A histidine, flanked by acidic and hydrophobic side chains, sits on a helix near the start of the target, a TfoX N-terminal domain-containing protein from Hyphomicrobiales. The binder was a 113-residue nanobody, numbered here sequentially rather than by an antibody scheme. Every structure was modelled and every effect on binding computed from those models, with nothing measured.

Target sequence: MGVSETAKALFDKLVHQQGDKLGVDVGKMLHADALRVAGKGFAFATGDRIVMKLPKERIDELEGEGVGERMTMGSGLKQRTMREWIAIPCDEDEACLELADEARRFVQSL

Starting nanobody: QVQLQESGGGLVQPGGSLRLSCAASGTISSSDVLGWYRQAPGKERELVASILSDGSTKYAESVEGRFTISRDNVKNTLYLQMNSLKPEDTAMYYCRDLYTNSWGQGTQVTVSS

Here is the predicted structure of the unmutated complex.
Amino acid sequence: MGVSETAKALFDKLVHQQGDKLGVDVGKMLHADALRVAGKGFAFATGDRIVMKLPKERIDELEGEGVGERMTMGSGLKQRTMREWIAIPCDEDEACLELADEARRFVQSL
Amino acid sequence: QVQLQESGGGLVQPGGSLRLSCAASGTISSSDVLGWYRQAPGKERELVASILSDGSTKYAESVEGRFTISRDNVKNTLYLQMNSLKPEDTAMYYCRDLYTNSWGQGTQVTVSS
Repeated sequence: MGVSETAKALFDKLVHQQGDKLGVDVGKMLHADALRVAGKGFAFATGDRIVMKLPKERIDELEGEGVGERMTMGSGLKQRTMREWIAIPCDEDEACLELADEARRFVQSL
Repeated sequence: QVQLQESGGGLVQPGGSLRLSCAASGTISSSDVLGWYRQAPGKERELVASILSDGSTKYAESVEGRFTISRDNVKNTLYLQMNSLKPEDTAMYYCRDLYTNSWGQGTQVTVSS
């Protein structure tokens, strides 16, 4: 399992929060359960963090505020920064709840 | 494939009560979030209530105070107690496992005015 108990519990709260929104369900994204809107993923848990899709400029603001870190994939020379994905520590419950709604709206607009 | 089976629907007068049950067959015992949804003719399916495995609940504004969701984690059974029923509650009611996106076949609730 690549998800801590604390991150799983927070993700369950996000599923509970978002489950009444139009078009929202849970599905697989890579190897994780992810919240989706109209089939497009916007949040998932990994390790001790919640990862969410937000506009690049919004993530720049959140990193500057110390809320989270832009997600990276790969290692070494193949490492890349995911421009529209931010990883937030799962102990930031309030931030995660607020940003999950923002992430849903962003992904729904795409 | 998980199968969900609703029961307890029927015809009732305004102000009456019904209790819906949703039983699972298969492997839904690992589900952490369960919910009841309803769909009235000509409307989209909407969440009525949902419940986490720890007992935390959420209700649609239109049913809060009248409906109570509960779950029996040993039997993997989901319940919806519906009190003070109104004609607006008339709909097909579905249970759903949010993690597997599994739905039951539905049970009709009709509140005659």

Each design was made from the incumbent, the best one so far. The first carried L52N in CDR2. The starting nanobody had no reliable placement on the target, so its Leu52 had no assignable partners. With asparagine there, affinity was predicted to fall. The variant could not be placed either, leaving no contacts to explain the loss.

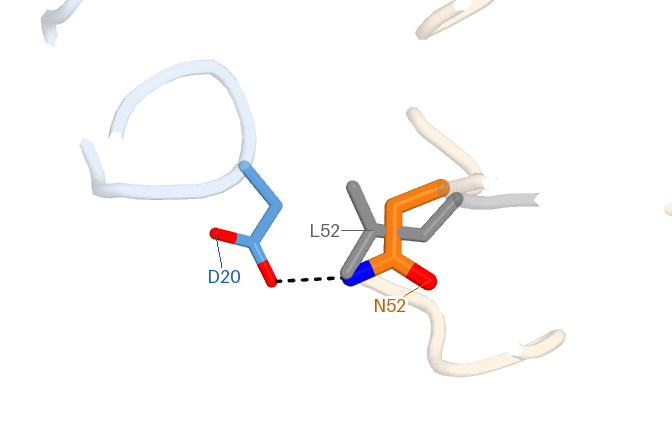
L52N near target Asp20, with the old binder laid onto the new pose, the old side chain gray, the new one orange and the target blue. Each close-up shows one of several predicted models, with close polar atoms joined by dashes; a bond that most other predictions lack is treated as absent in the text.

L52Q replaced the same leucine with a longer amide. Predicted binding was impaired, and the pose stayed uncertain. Two polar losses suggested that this position might prefer a hydrophobic side chain.

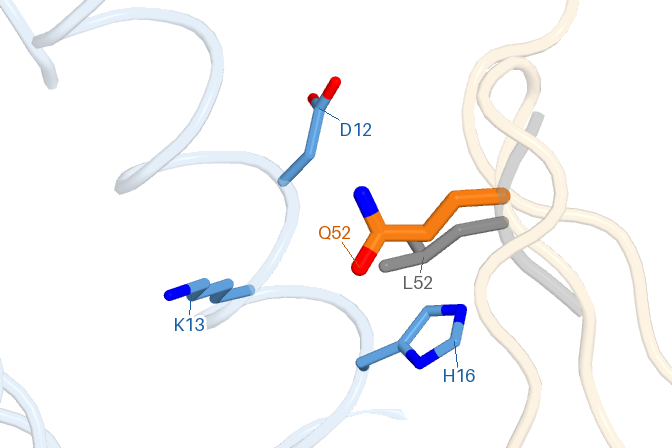
L52Q beside target Asp12, Lys13 and His16.

Y99K put a flexible cation in place of a CDR3 tyrosine whose partners were likewise unknown. It made computed binding weaker, and no settled interface emerged.

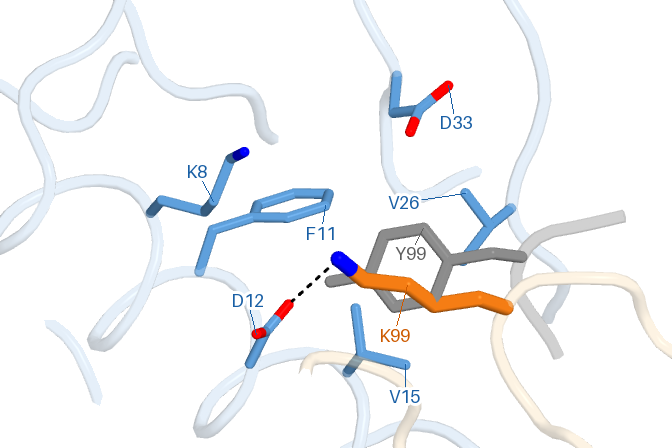
Y99K among target Phe11, Asp12, Val15, Val26 and Asp33.

V33F enlarged a CDR1 valine, also without defined contacts, into an aromatic residue. It was predicted to be detrimental. Crowding was conceivable, but the model was too uncertain to show it.

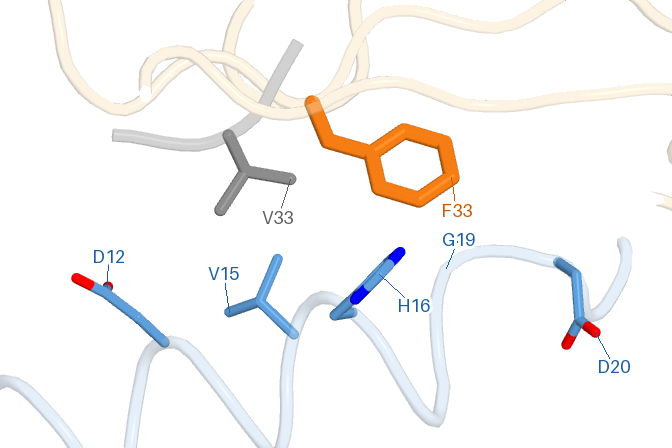
V33F near target Asp12, Val15, His16 and Asp20.

Y99A cut the binder's Tyr99 back to a methyl group. The prediction classed it as affinity-lowering. There was still no dependable pose, although losing the ring was a plausible cost.

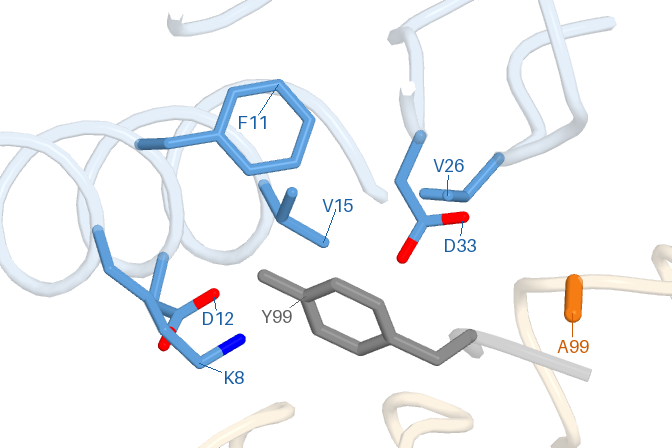
Y99A among target Phe11, Asp12, Val15, Val26 and Asp33.

Y99F kept that ring and removed only its hydroxyl. Expected affinity fell. This hinted that the hydroxyl mattered, though the unsettled model could not identify a partner for it.

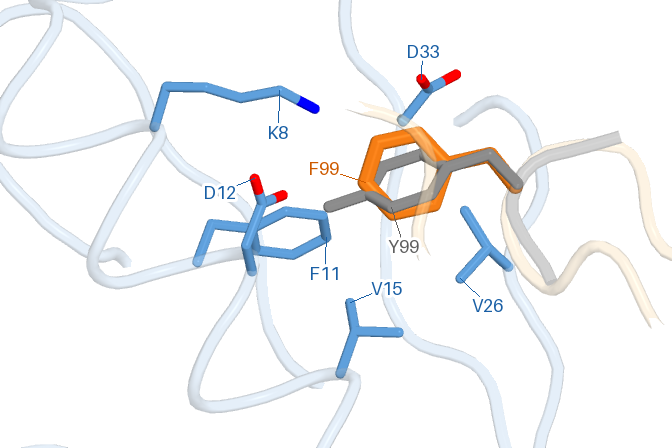
Y99F with target Phe11, Asp12, Val15, Val26 and Asp33.

Y99Q exchanged the same tyrosine for a side chain that could hydrogen-bond but had no ring. Modelled binding was impaired, again without a trustworthy placement. Polarity alone was apparently no substitute.

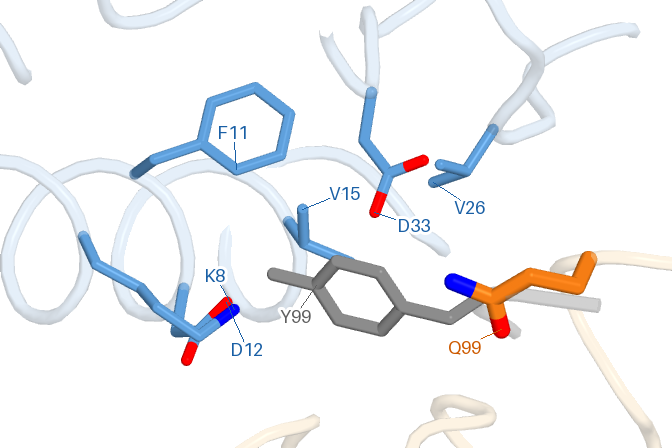
Y99Q near target Phe11, Asp12, Val15, Val26 and Asp33.

T57L made a CDR2 threonine with no known partners larger and more hydrophobic. It made predicted binding weaker, for no structural reason that could be seen. The starting sequence remained the incumbent.

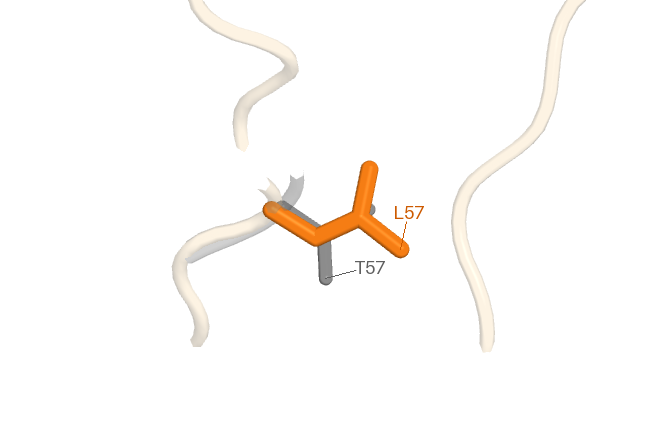
T57L, with the old binder laid onto the new pose and no target residue close enough to draw.

D32R reversed the charge of a CDR1 aspartate whose contacts were undefined. It was predicted to be beneficial and became the incumbent. The nanobody now had a credible pose, with its Arg32 lying against target Lys8 and Asp12 and forming a salt bridge to the latter. A likely reading is that repulsion between two carboxylates had given way to attraction.

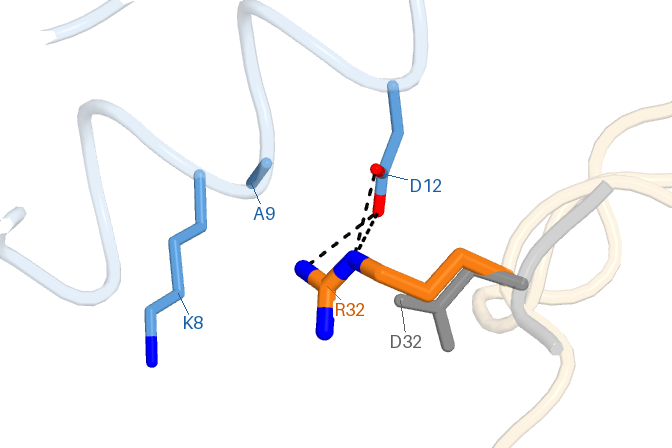
D32R beside target Lys8, Ala9 and Asp12.

On that background, S50Y replaced a CDR2 serine that hydrogen-bonded to target His16. The variant was computed to be strongly affinity-lowering, and the defined pose was lost. Tyrosine also has a hydroxyl, but carries it much farther out, on a ring that probably could not fit so close to the histidine.

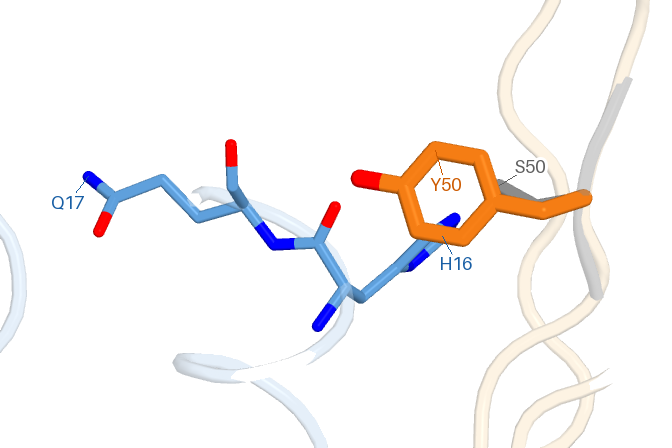
S50Y near target His16 and Gln17, with the variant laid onto the earlier design's pose.

L52Y altered the binder's Leu52, which now rested against target Asp12 and His16. Predicted affinity fell sharply, and the placement became unreliable. Together with the earlier amides, this suggested a need for a nonpolar side chain of moderate size against the helix.

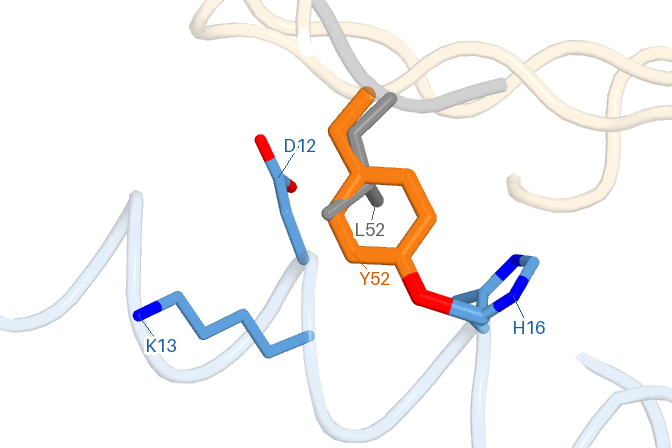
L52Y beside target Asp12, Lys13 and His16.

K58Y removed a CDR2 lysine that touched target His16, hydrogen-bonded to the backbone of Gln17 and formed a salt bridge with Asp20. Modelled binding was greatly improved, and D32R/K58Y became the incumbent. The tyrosine kept only the His16 contact, but the interface shifted around it. Target Asp20 gained a hydrogen bond from the binder's framework Tyr37 and a salt bridge from its Arg96. Binder Ser53 gained a hydrogen bond to target Asp12, while binder Arg32 let go of Lys8 and Asp12. Perhaps the ring offered the histidine a firmer surface, while removing the lysine freed Asp20 for other partners.

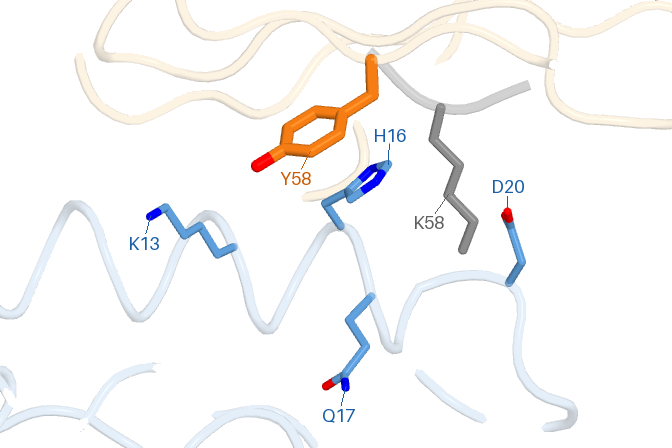
K58Y with target Lys13, His16, Gln17 and Asp20.

S53V took away the CDR2 hydroxyl that had just engaged target Asp12. It made predicted binding little different, and the incumbent kept its serine. The valine only grazed Asp12, but binder Arg32 recovered its salt bridge there and its packing against target Lys8 and Asp12. One way of satisfying the carboxylate may have compensated for the other.

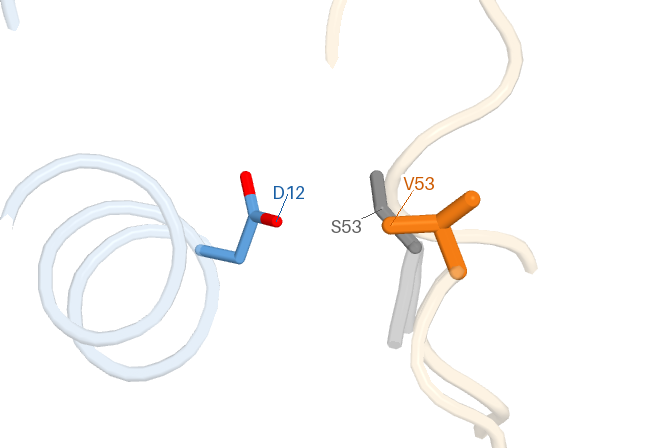
S53V beside target Asp12.

R96Y replaced the CDR3 arginine that paired with target Asp20 and hydrogen-bonded to the backbone of Gly19. It was predicted to be highly detrimental. The tyrosine found no lasting contact, and binder Tyr37 also lost its bond to Asp20. Binder Arg32 returned to target Asp12 without making up the difference. The polar network around Asp20 seemed to depend on arginine's charge and reach.

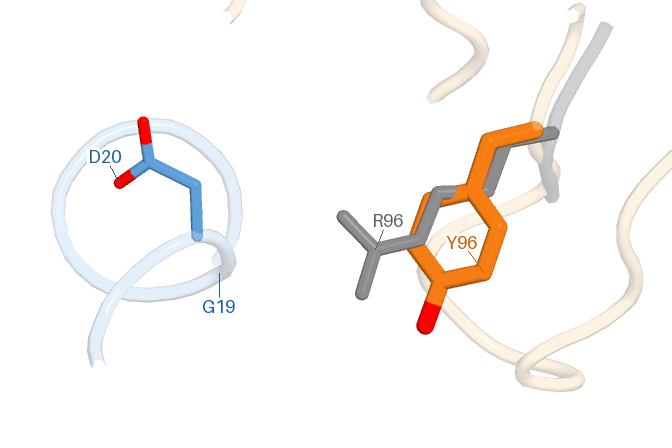
R96Y near target Gly19 and Asp20.

Y99R revisited the binder's Tyr99, now seen lying against target Phe11, Val15, Val26 and Asp33 and hydrogen-bonding to Asp12. The calculation marked it as strongly affinity-lowering, and no convincing pose remained. A charged side chain was probably a poor match for this largely hydrophobic patch between helix and strands.

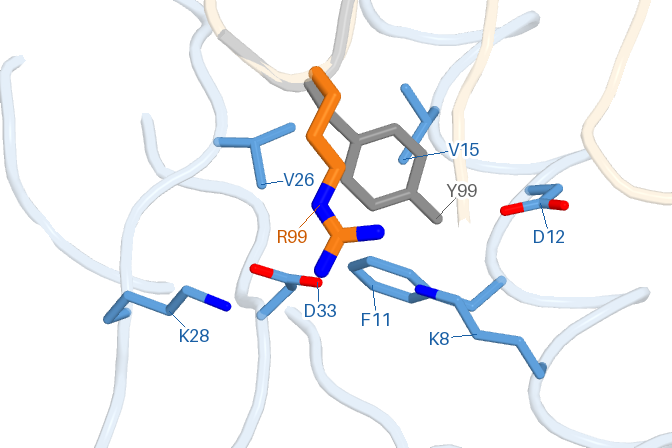
Y99R among target Phe11, Asp12, Val15, Val26 and Asp33, with the variant laid onto the earlier design's pose.

L98F enlarged the neighbouring CDR3 leucine, which touched only target Val15. Expected affinity rose, and D32R/K58Y/L98F became the incumbent. The phenylalanine kept Val15 and also reached target His16 and Gly19. Glycine leaves an open spot on a helix surface, and the broad ring plausibly covered it better than leucine could.

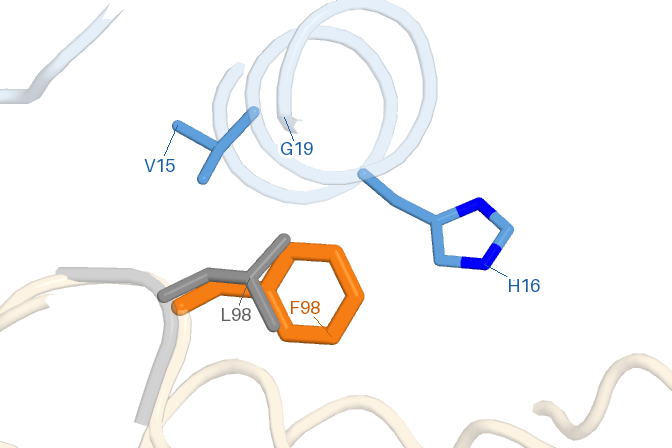
L98F against target Val15, His16 and Gly19.

Y99L put an aliphatic side chain in place of the tyrosine, which still covered the target's hydrophobic patch and bonded to Asp12. Computed binding was severely impaired, and the nanobody could no longer be placed with confidence. Hydrophobicity without the flat ring and hydroxyl appeared insufficient.

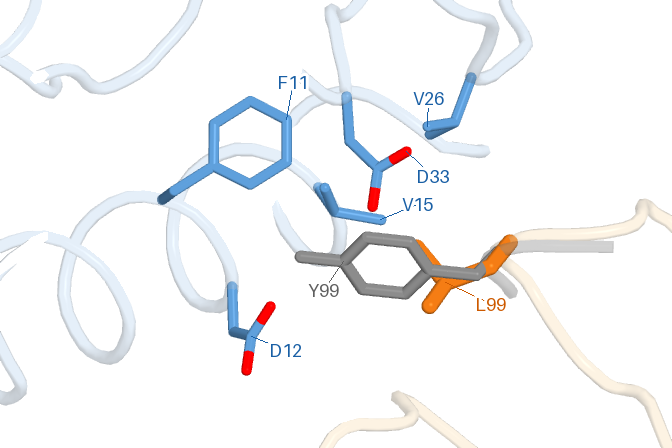
Y99L among target Phe11, Asp12, Val15, Val26 and Asp33.

Y99Q was then tried on this incumbent, with the same tyrosine contacts at stake. It made predicted binding much weaker and left the pose unresolved. As in the starting sequence, an amide presumably could not supply the ring's packing surface.

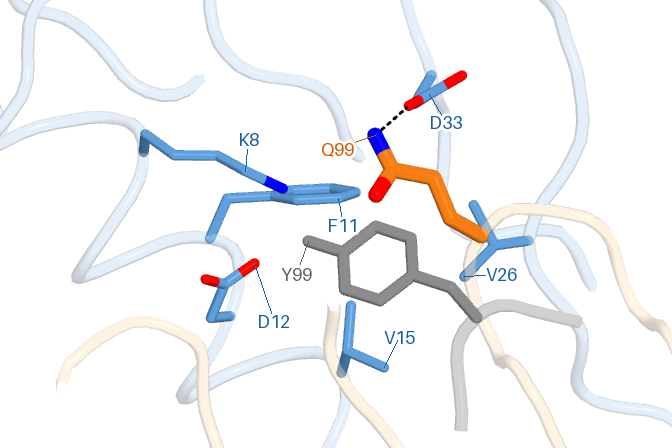
Y99Q with target Lys8, Phe11, Asp12, Val15, Val26 and Asp33.

Y99R was also repeated, now beside binder Phe98, replacing the tyrosine that spanned target Asp12 and Asp33. It was again predicted to be highly detrimental. This time the contacts could be read: the arginine touched target Val26 and formed a salt bridge with Asp33, but gave up Phe11, Val15 and the bond to Asp12. The new ion pair apparently did not repay the lost hold on the helix.

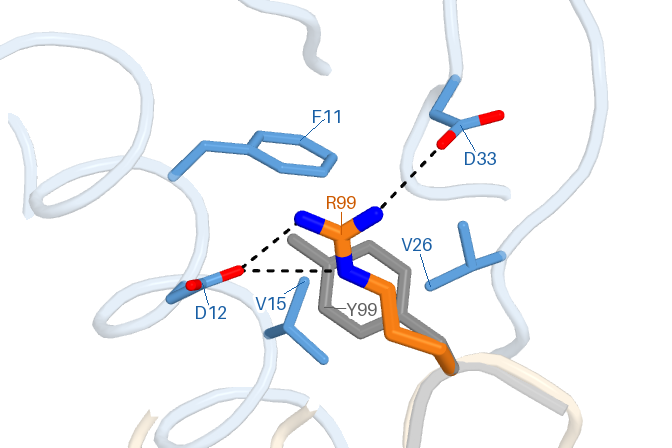
Y99R near target Phe11, Asp12, Val15, Val26 and Asp33.

The best design overall was D32R/K58Y/L98F, predicted to bind far better than the start and modelled with a confident interface. In that model its Arg32 was back against target Lys8 and Asp12.

Final nanobody: QVQLQESGGGLVQPGGSLRLSCAASGTISSSRVLGWYRQAPGKERELVASILSDGSTYYAESVEGRFTISRDNVKNTLYLQMNSLKPEDTAMYYCRDFYTNSWGQGTQVTVSS

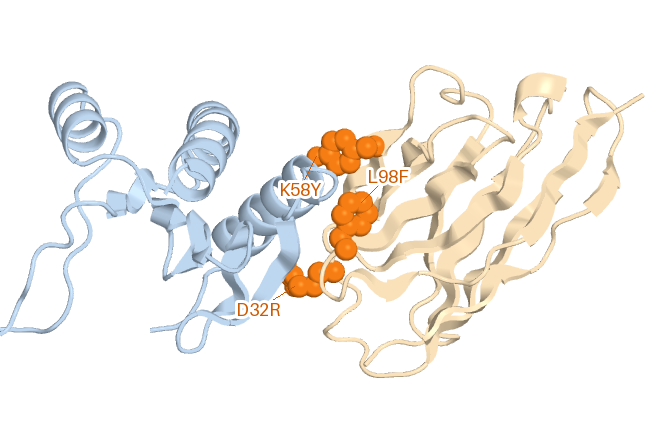
The final complex, with the target pale blue, the binder pale orange and the side chains that differ from the start as orange spheres.

The predictions favor a binder that surrounds target His16 and supplies partners for the aspartates on either side. Around the histidine, that means aromatic rings at binder positions 58 and 98, a small hydrogen-bonding serine at 50 and leucine at 52, supported by the binder's Val33 and Leu47. Target Asp20 is best served by binder Arg96 together with Tyr37. Target Asp12 favors arginine over aspartate at binder position 32, while position 53 tolerates either serine or valine. For the target patch formed by Phe11, Val15 and Val26, the predictions favor tyrosine at binder position 99 over every replacement tried, probably because it both packs there and hydrogen-bonds to Asp12. They argue against bulky aromatics at binder positions 33, 50 and 52, amides at 52, leucine at 57, and giving up Arg96 or Tyr99.